# Side-chain changes in a nanobody designed against a fibronectin type III domain

The target is a fibronectin type III domain-containing protein from Bacillota.

Target sequence: MTTGTLVVTFLNSHFDQKGYVGKYHFILYRVCDPANIIHTFRGQLASGERKSYTVSGLEPGNYYLVGLQLPDPKPGNIRTHPIMIYAGIETVYDVCYLKNSAADID

Starting nanobody, numbered sequentially along the chain: QVQLQESGGGLVQTGGSLRLSCKASGRTFNIELMAWSRQAPGKQREFVASIDLDDGDTYYSGSVKGRFTVSRDNAKETVYLQMNDLKPEDSAVYYCAAEEQRDSSGTIEIHLYWGRGTQVTVSS

Predicted starting complex, target first:
């Protein structure tokens, strides 16, 4: 089986809030196989910082990248990011808003 | 590089049991998690069970919970899947997977490795 690669970058885009630390907690799983959490992305970033993850060996197909904790109720589809993985292809995906408070995430 | 080799598949009657093994070899010291998935003909590969190699925590899909048990040996090089109360719908090729994680400056690399699979056939 030829696999694909995902490069996910998280960016704390709170450039207007000095001292703001953006925590993130995301999971990646294949659509229709939610019991299989491929990876959990956790971390914290100062304003303007970014962190990248390269996930190789992914089975081709549809995935969801889902935020587990968001700061304040901002419902909608920014929690769920559909991603298609193609065999032998590197897919790049950026998450540019980290709204979670540092106080709420380990 | 990590290599995975599954074994223990075969033909079994409904209600029977099988134990699958997956041995990891090569550069295995950064493997953090090992898992089992299965694929029946014409279906998408689906998660079965996983085990975290650091703390031993296990996870199961709803379809196998209570019937299947994943475990590891002391060396953390071999993972087992004990399959009890087997049903015809459990018939599939069972695949072992391993997740390796390496930290590097500015980037975290996560590598998923797959075995070649072992056939399990459950007859009525």
């Amino acid at each position: 089986m030829t696999t694909g690669t995902l490069v996910v970058t998280f960016l704390n885009s709170h450039f207007d809030q000095k001292g703001y630390v953006g925590k993130y907690h995301f999971i990646l799983y294949r659509v229709c196989d939610p019991a299989n959490i491929i990876h959990t992305f956790r971390g914290q970033l100062a304003s303007g910082e970014r962190k990248s993850y390269t996930v190789s060996g992914l089975e081709p197909g549809n995935y969801y990248l889902v935020g587990l904790q968001l700061p304040d109720p901002k419902p909608g589809n920014i929690r769920t990011h559909p991603i298609m993985i193609y065999a032998g292809i590197e897919t790049v995906y950026d998450v540019c808003y980290l709204k979670n408070s540092a106080a709420d995430i380990d | 590089q990590v290599q995975l080799q599954e074994s223990g598949g075969g033909l079994v009657q409904t209600g029977g049991s099988l134990r699958l093994s997956c041995k990891a070899s090569g550069r295995t010291f950064n493997i953090e998690l090992m898992a089992w998935s299965r694929q029946a003909p014409g279906k998408q590969r689906e998660f079965v069970a996983s085990i975290d190699l650091d703390d031993g925590d296990t996870y199961y899909s709803g379809s196998v919970k209570g019937r299947f048990t994943v475990s590891r040996d002391n060396a953390k090089e071999t993972v087992y899947l004990q399959m009890n109360d087997l049903k015809p719908e459990d018939s599939a090729v069972y695949y072992c997977a391993a997740e390796e994680q390496r930290d590097s400056s500015g980037t975290i690399e996560i590598h998923l490795y797959w075995g070649r699979g072992t056939q399990v056939t459950v007859s009525s």

All structures and binding changes described here are computational predictions, not experimental observations.

## 1. Candidate I110->T

The change I110->T, in CDR3, is predicted to be strongly deleterious. In the parent sequence, I110 rests against target H39, Y53 and V55, while its backbone hydrogen-bonds to that of target T54 and S56, like an added β-strand. With threonine, the model cannot place the nanobody reliably. A shorter, more polar side chain probably covers this largely hydrophobic patch poorly.

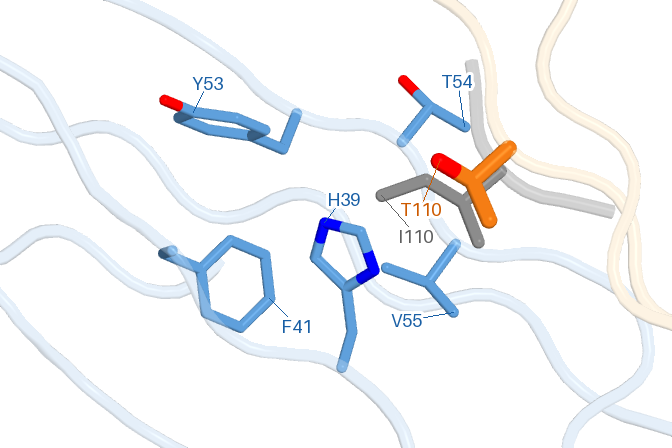
I110->T overlaid on the parent's pose near target H39, F41, Y53 and V55, with the old side chain gray, the new one orange and target residues blue. Each close-up shows one of several predicted models, with close polar atoms joined by dashes; some don't hold up in repeat predictions, and the text doesn't count them.

## 2. Candidate E109->L

With E109->L, also in CDR3, the modelled interface deteriorates. The glutamate only grazes target T54, yet the leucine variant has no dependable binding geometry. So marginal a contact does not explain the loss.

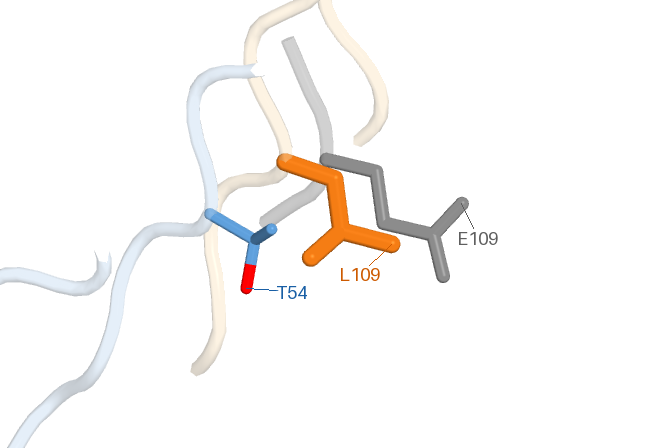
E109->L superimposed on the parent's pose, beside target T54.

## 3. Candidate I110->N

I110->N is predicted to be very harmful, and the arrangement of the complex becomes uncertain. Asparagine is close to isoleucine in size, but it would bring a polar amide to target H39, Y53 and V55. Burying an amide without suitable hydrogen-bond partners is costly, which may account for the result.

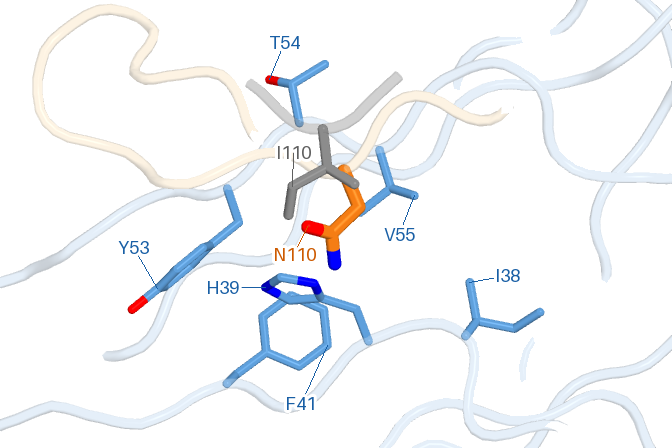
I110->N overlaid on the parent's pose, among target H39, F41, Y53 and V55.

## 4. Candidate L112->Y

For L112->Y in CDR3, the predicted effect is strongly negative. The parent's leucine lies against target G57 and L58 and pairs its backbone with target S56. The tyrosine variant cannot be docked with confidence, perhaps because a large, rigid ring does not fit where the backbones run so close together.

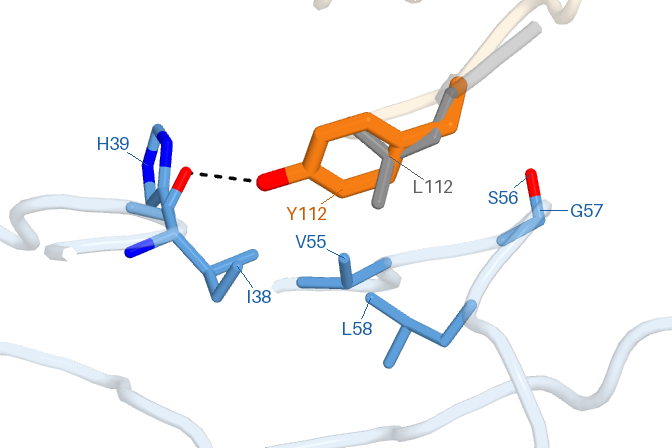
L112->Y with target I38, H39 and V55 through L58.

## 5. Candidate I108->R

The CDR3 change I108->R is predicted to be deleterious. I108 leans on target K51 and Y53, and its backbone hydrogen-bonds to that of target S52 and T54. No reliable complex emerges with arginine, whose long, positively charged side chain is plausibly a poor neighbour for the target's lysine.

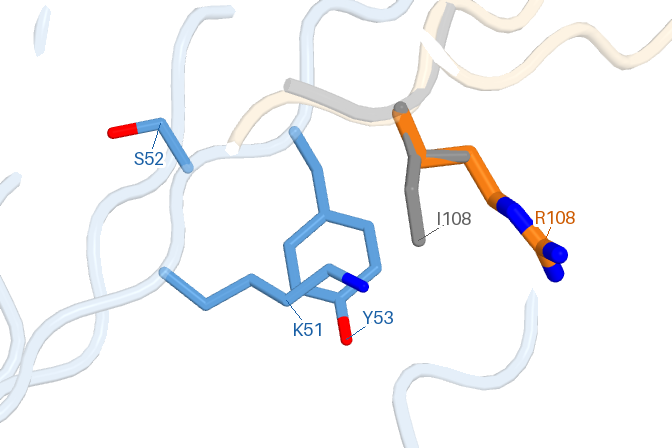
I108->R beside target K51, S52 and Y53.

## 6. Candidate I110->V

The modelled interface deteriorates sharply with I110->V, leaving the binding mode unresolved. Valine keeps isoleucine's hydrophobicity and β-branching but is one carbon shorter. Polarity alone therefore cannot explain the losses at this position, and the patch formed by target H39, Y53 and V55 seems to need isoleucine's full reach.

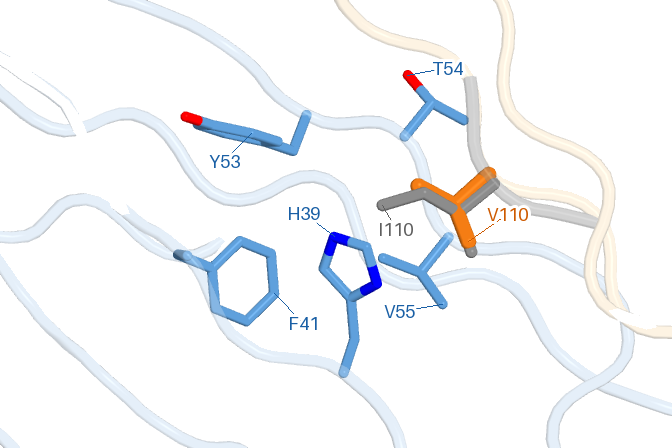
L-shaped or not, the side chains of I110->V are shown near target H39, F41, Y53 and V55.

## 7. Candidate L112->V

L112->V is predicted to be highly deleterious, with no trustworthy placement of the nanobody. Valine may be too short to replace leucine's contact with the target surface around G57. Together with the tyrosine result, this suggests a narrow tolerance for size.

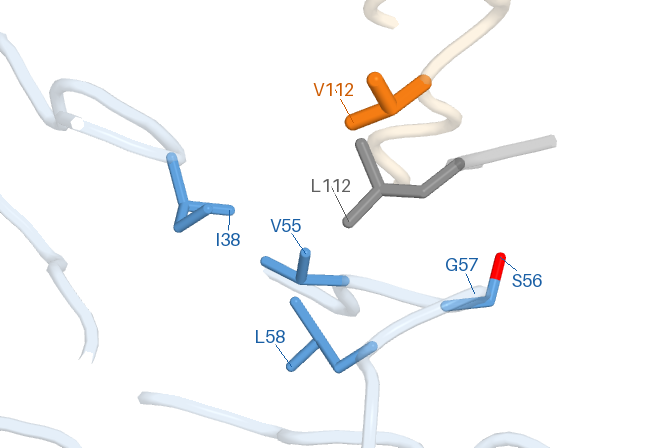
L112->V with target I38 and V55 through L58.

## 8. Candidate L112->I

With L112->I, the modelled interface improves. Isoleucine retains the backbone pairing with target S56 and the contact with G57, although it no longer touches L58. The neighbouring nanobody residue, H111, now also rests against target S56.

Isoleucine has leucine's volume, and its β-branching favors an extended backbone. That combination may seat this end of the strand better, since branching without the volume, as in valine, does not suffice. The change enters the parent sequence.

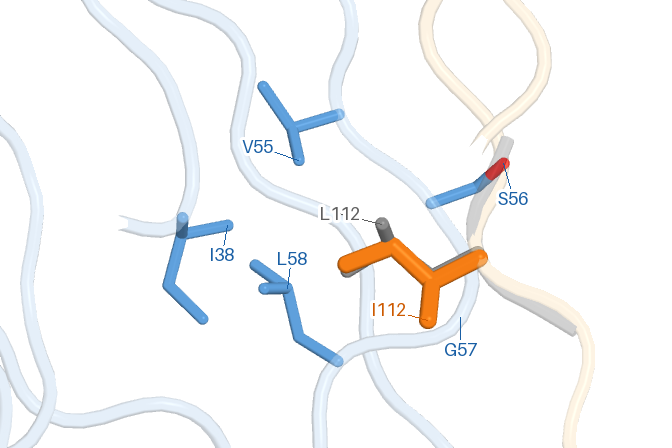
L112->I with target I38 and V55 through L58.

## 9. Candidate I108->T

I108->T is predicted to be beneficial. Threonine preserves the backbone pairing with target S52 and T54 and the contact with Y53, and it hydrogen-bonds to target K51, which isoleucine merely leaned on. Elsewhere in the nanobody, G106 gains a backbone hydrogen bond with target S52, and Y59 meets target A35.

Threonine probably suits this site because it keeps the strand-favoring branch while offering the lysine an uncharged polar partner. The parent sequence now carries both T108 and I112.

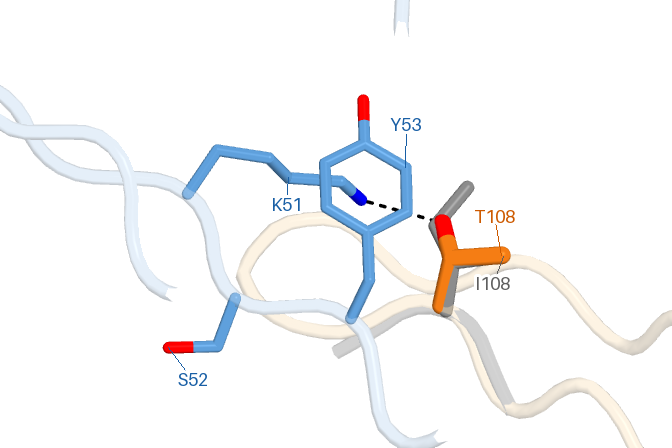
I108->T beside target K51, S52 and Y53.

## 10. Candidate I112->P

The predicted effect of I112->P is strongly negative, and the model settles on no convincing complex. I112 contacts target G57 and pairs its backbone with target S56. Proline lacks an amide hydrogen and restricts the backbone, so it probably disrupts this pairing.

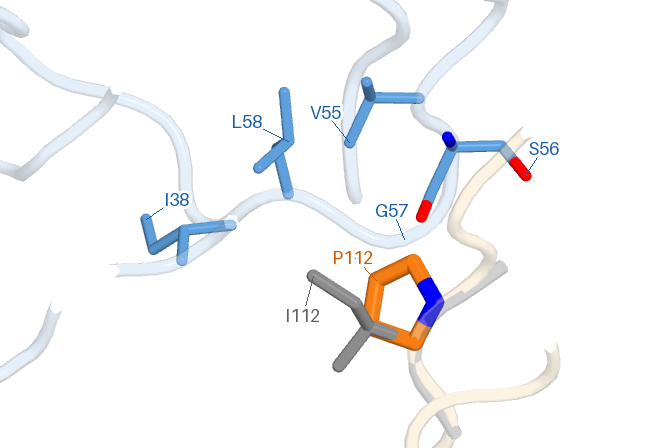
I112->P laid over the parent's pose, near target I38 and V55 through L58.

## 11. Candidate E99->R

E99->R, near the start of CDR3, is predicted to be helpful. The glutamate hydrogen-bonds to target H39, whereas the arginine bonds to the backbone of target I38. In the nanobody framework, the backbone of R45 regains a hydrogen bond to target R30 that the starting design had. Nanobody Q44 loses its packing against target R30 and its hydrogen bond to the backbone of V31.

Arginine's long side chain is well suited to donating a hydrogen bond to a backbone carbonyl. This may underlie the gain, although the framework shifts could also contribute. R99 joins T108 and I112 in the parent sequence.

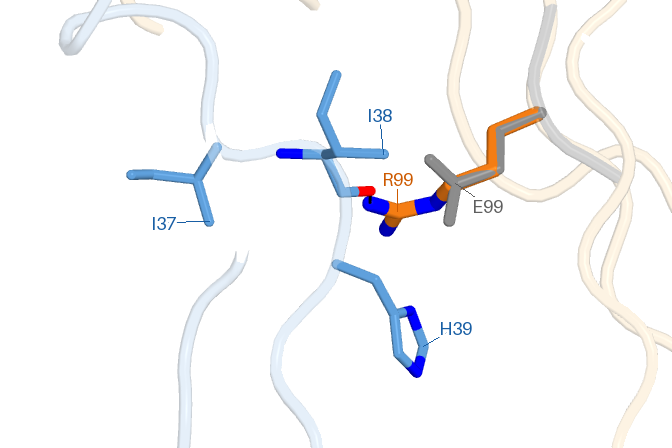
E99->R next to target I37, I38 and H39.

## 12. Candidate E109->S

E109->S is predicted to be neutral. Serine, like glutamate, only brushes target T54, so the negative charge appears to contribute little. The parent sequence keeps E109.

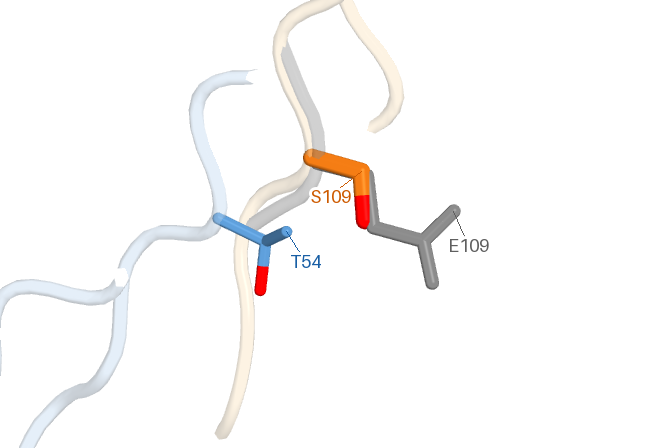
E109->S beside target T54.

## 13. Candidate I110->T

Made in the current parent sequence, I110->T is again predicted to be very harmful. Here I110 has its earlier contacts, including those with target H39, Y53 and V55, plus a further hydrogen bond from its backbone to target S56. The threonine variant's pose remains uncertain, so the changes at 99, 108 and 112 do not appear to relieve the dependence on isoleucine.

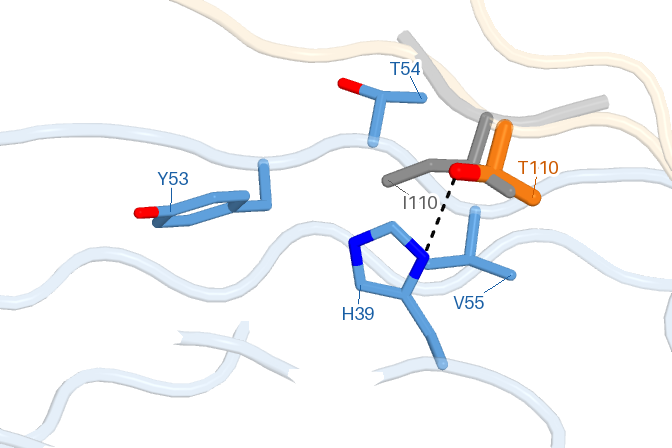
I110->T with target H39, Y53, T54 and V55.

## 14. Candidate I110->R

With I110->R, the modelled interface deteriorates severely, and no well-defined complex is found. Arginine would put a long, charged side chain where isoleucine nestles against target H39, Y53 and V55. Both its size and its need for solvation are likely obstacles.

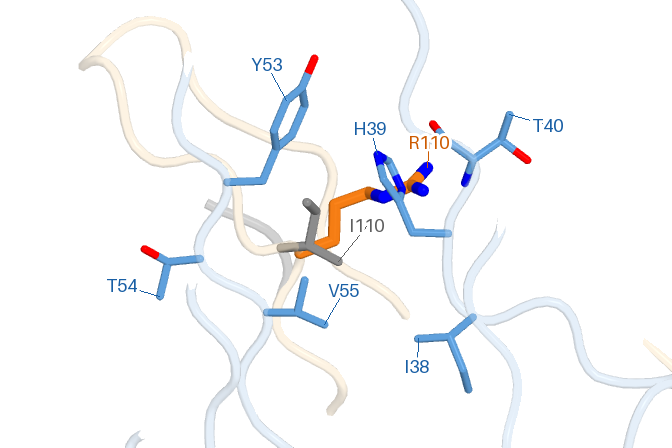
I110->R superimposed on the parent's pose, near target I38, H39, T40, Y53 and V55.

## 15. Candidate Y59->I

The CDR2 change Y59->I is predicted to be harmless, though without benefit. Tyrosine rests on target A35, which isoleucine scarcely reaches. Meanwhile, nanobody Q44 recovers its packing against target R30 and its hydrogen bond to the backbone of V31. Either these shifts offset each other or neither matters much, and Y59 stays.

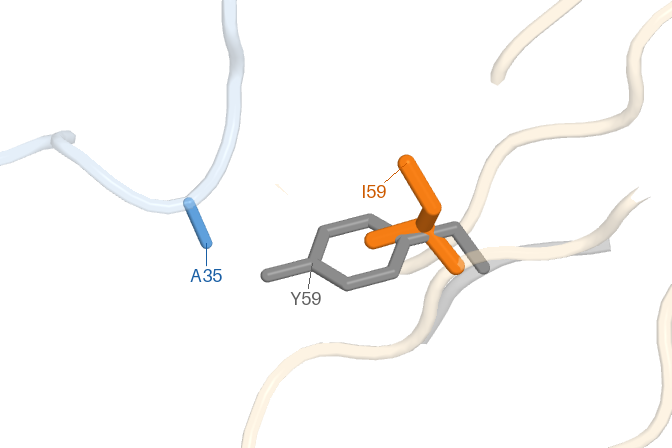
Y59->I beside target A35.

## 16. Candidate I110->Y

I110->Y is predicted to be strongly deleterious, and the nanobody's position cannot be assigned with confidence. An aromatic ring might seem a good partner for target H39 and Y53, but it is probably too bulky to sit there while the backbone stays paired with target T54 and S56. With smaller, polar and charged replacements also faring badly, the site appears to select for shape as well as hydrophobicity.

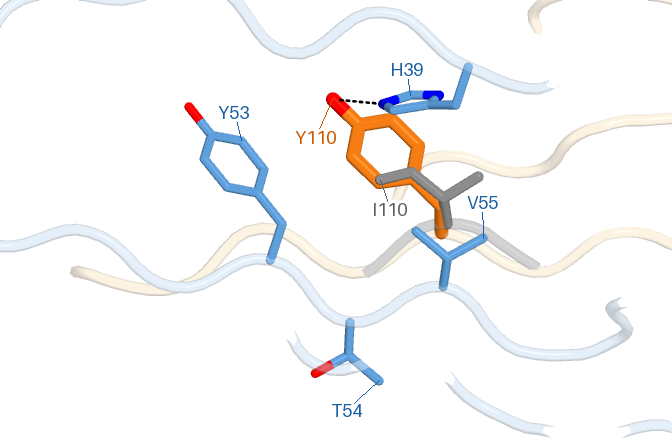
I110->Y with target H39, Y53, T54 and V55.

## 17. Candidate T108->L

For T108->L, the predicted effect is large and negative. Leucine still touches target K51 and Y53 and keeps the backbone pairing with T54, but the hydrogen bond to K51 disappears. Both residue 108 and nanobody G106 also lose their backbone bonds to target S52. This end of the strand thus seems to loosen when the side chain has neither a hydroxyl nor a β-branch.

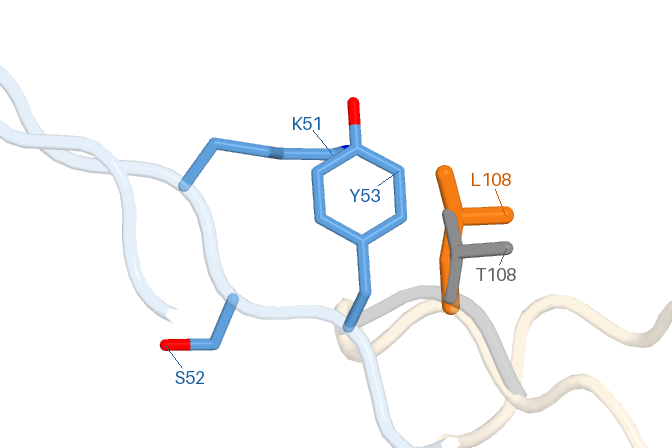
T108->L beside target K51, S52 and Y53.

## 18. Candidate E109->I

E109->I leaves the modelled interface about as good as before. Isoleucine makes the same glancing contact with target T54 as glutamate. Nanobody G106 trades its backbone pairing with target S52 for a hydrogen bond from its backbone to target K51, and nanobody T107 comes to rest on S52. The change is not retained. Why isoleucine is tolerated here, when leucine was not in the starting design, is unclear from the contacts.

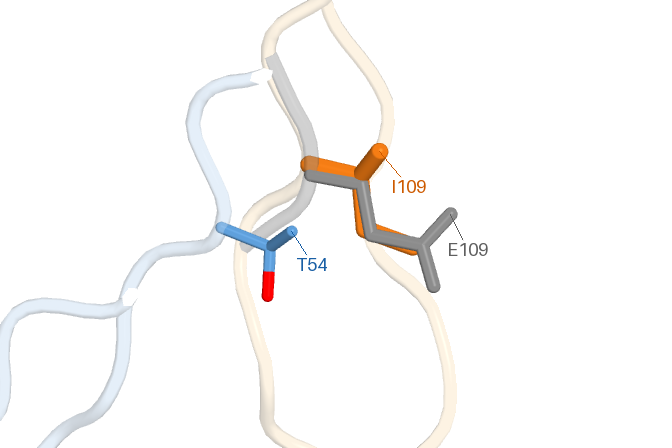
E109->I beside target T54.

## 19. Candidate Y59->F

Y59->F is predicted to be neutral. Phenylalanine preserves the contact with target A35, suggesting that the tyrosine hydroxyl is dispensable. Nanobody R45 loses its contact with target M1 at no evident cost. The parent sequence is unchanged.

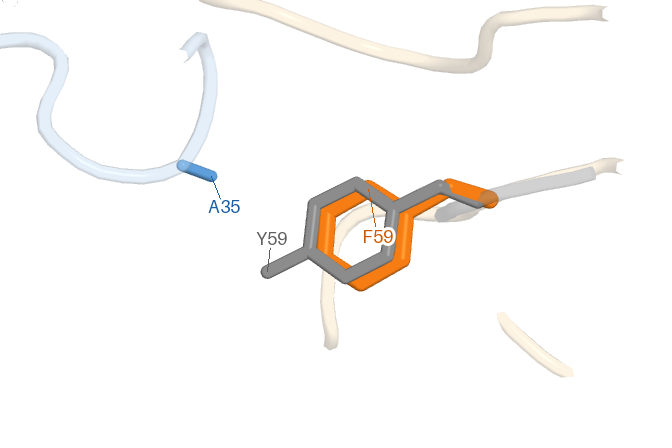
Y59->F beside target A35.

## Final design and the target's preferences

The best design combines L112->I, I108->T and E99->R. Its interface is modelled with confidence and is predicted to be far better than that of the starting nanobody.

Final sequence: QVQLQESGGGLVQTGGSLRLSCKASGRTFNIELMAWSRQAPGKQREFVASIDLDDGDTYYSGSVKGRFTVSRDNAKETVYLQMNDLKPEDSAVYYCAAREQRDSSGTTEIHIYWGRGTQVTVSS

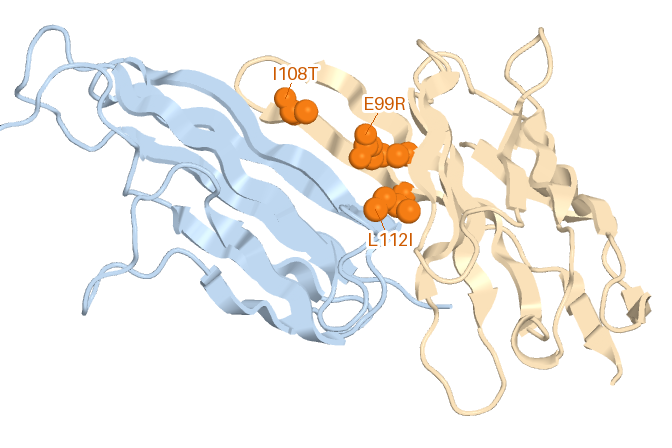
The final complex, with the target pale blue, the nanobody pale orange and the side chains that differ from the start shown as orange spheres.

The predictions favor a CDR3 that runs as an extended strand from G106 to I112, pairing its backbone with target S52, T54 and S56. Alternating side chains along it are the most sensitive. Position 108 does best with a small, β-branched hydrogen-bonding residue, threonine, beside target K51 and Y53. Position 110 needs isoleucine against target H39, Y53 and V55, as every replacement tried is predicted to be very harmful. Position 112 prefers isoleucine to leucine next to target G57. Away from this strand, arginine at 99, which reaches the backbone of target I38, is favored over glutamate.

Further nanobody contacts surround this core, though their importance is untested. Q44 and R45 hydrogen-bond to target R30, R45 forms a salt bridge with target E59, and F47 meets target D33, A35 and N36. H111 bonds to target S56, and W114 to the backbone of target G57. Nanobody positions 59 and 109 are more permissive but yield no predicted gain.

The predictions argue against leucine or arginine at 108, leucine at 109, any of the tested departures from isoleucine at 110, and valine, tyrosine or proline at 112. Overall, they favor intact backbone pairing, closely sized aliphatic side chains at 110 and 112, and a compact polar partner for target K51.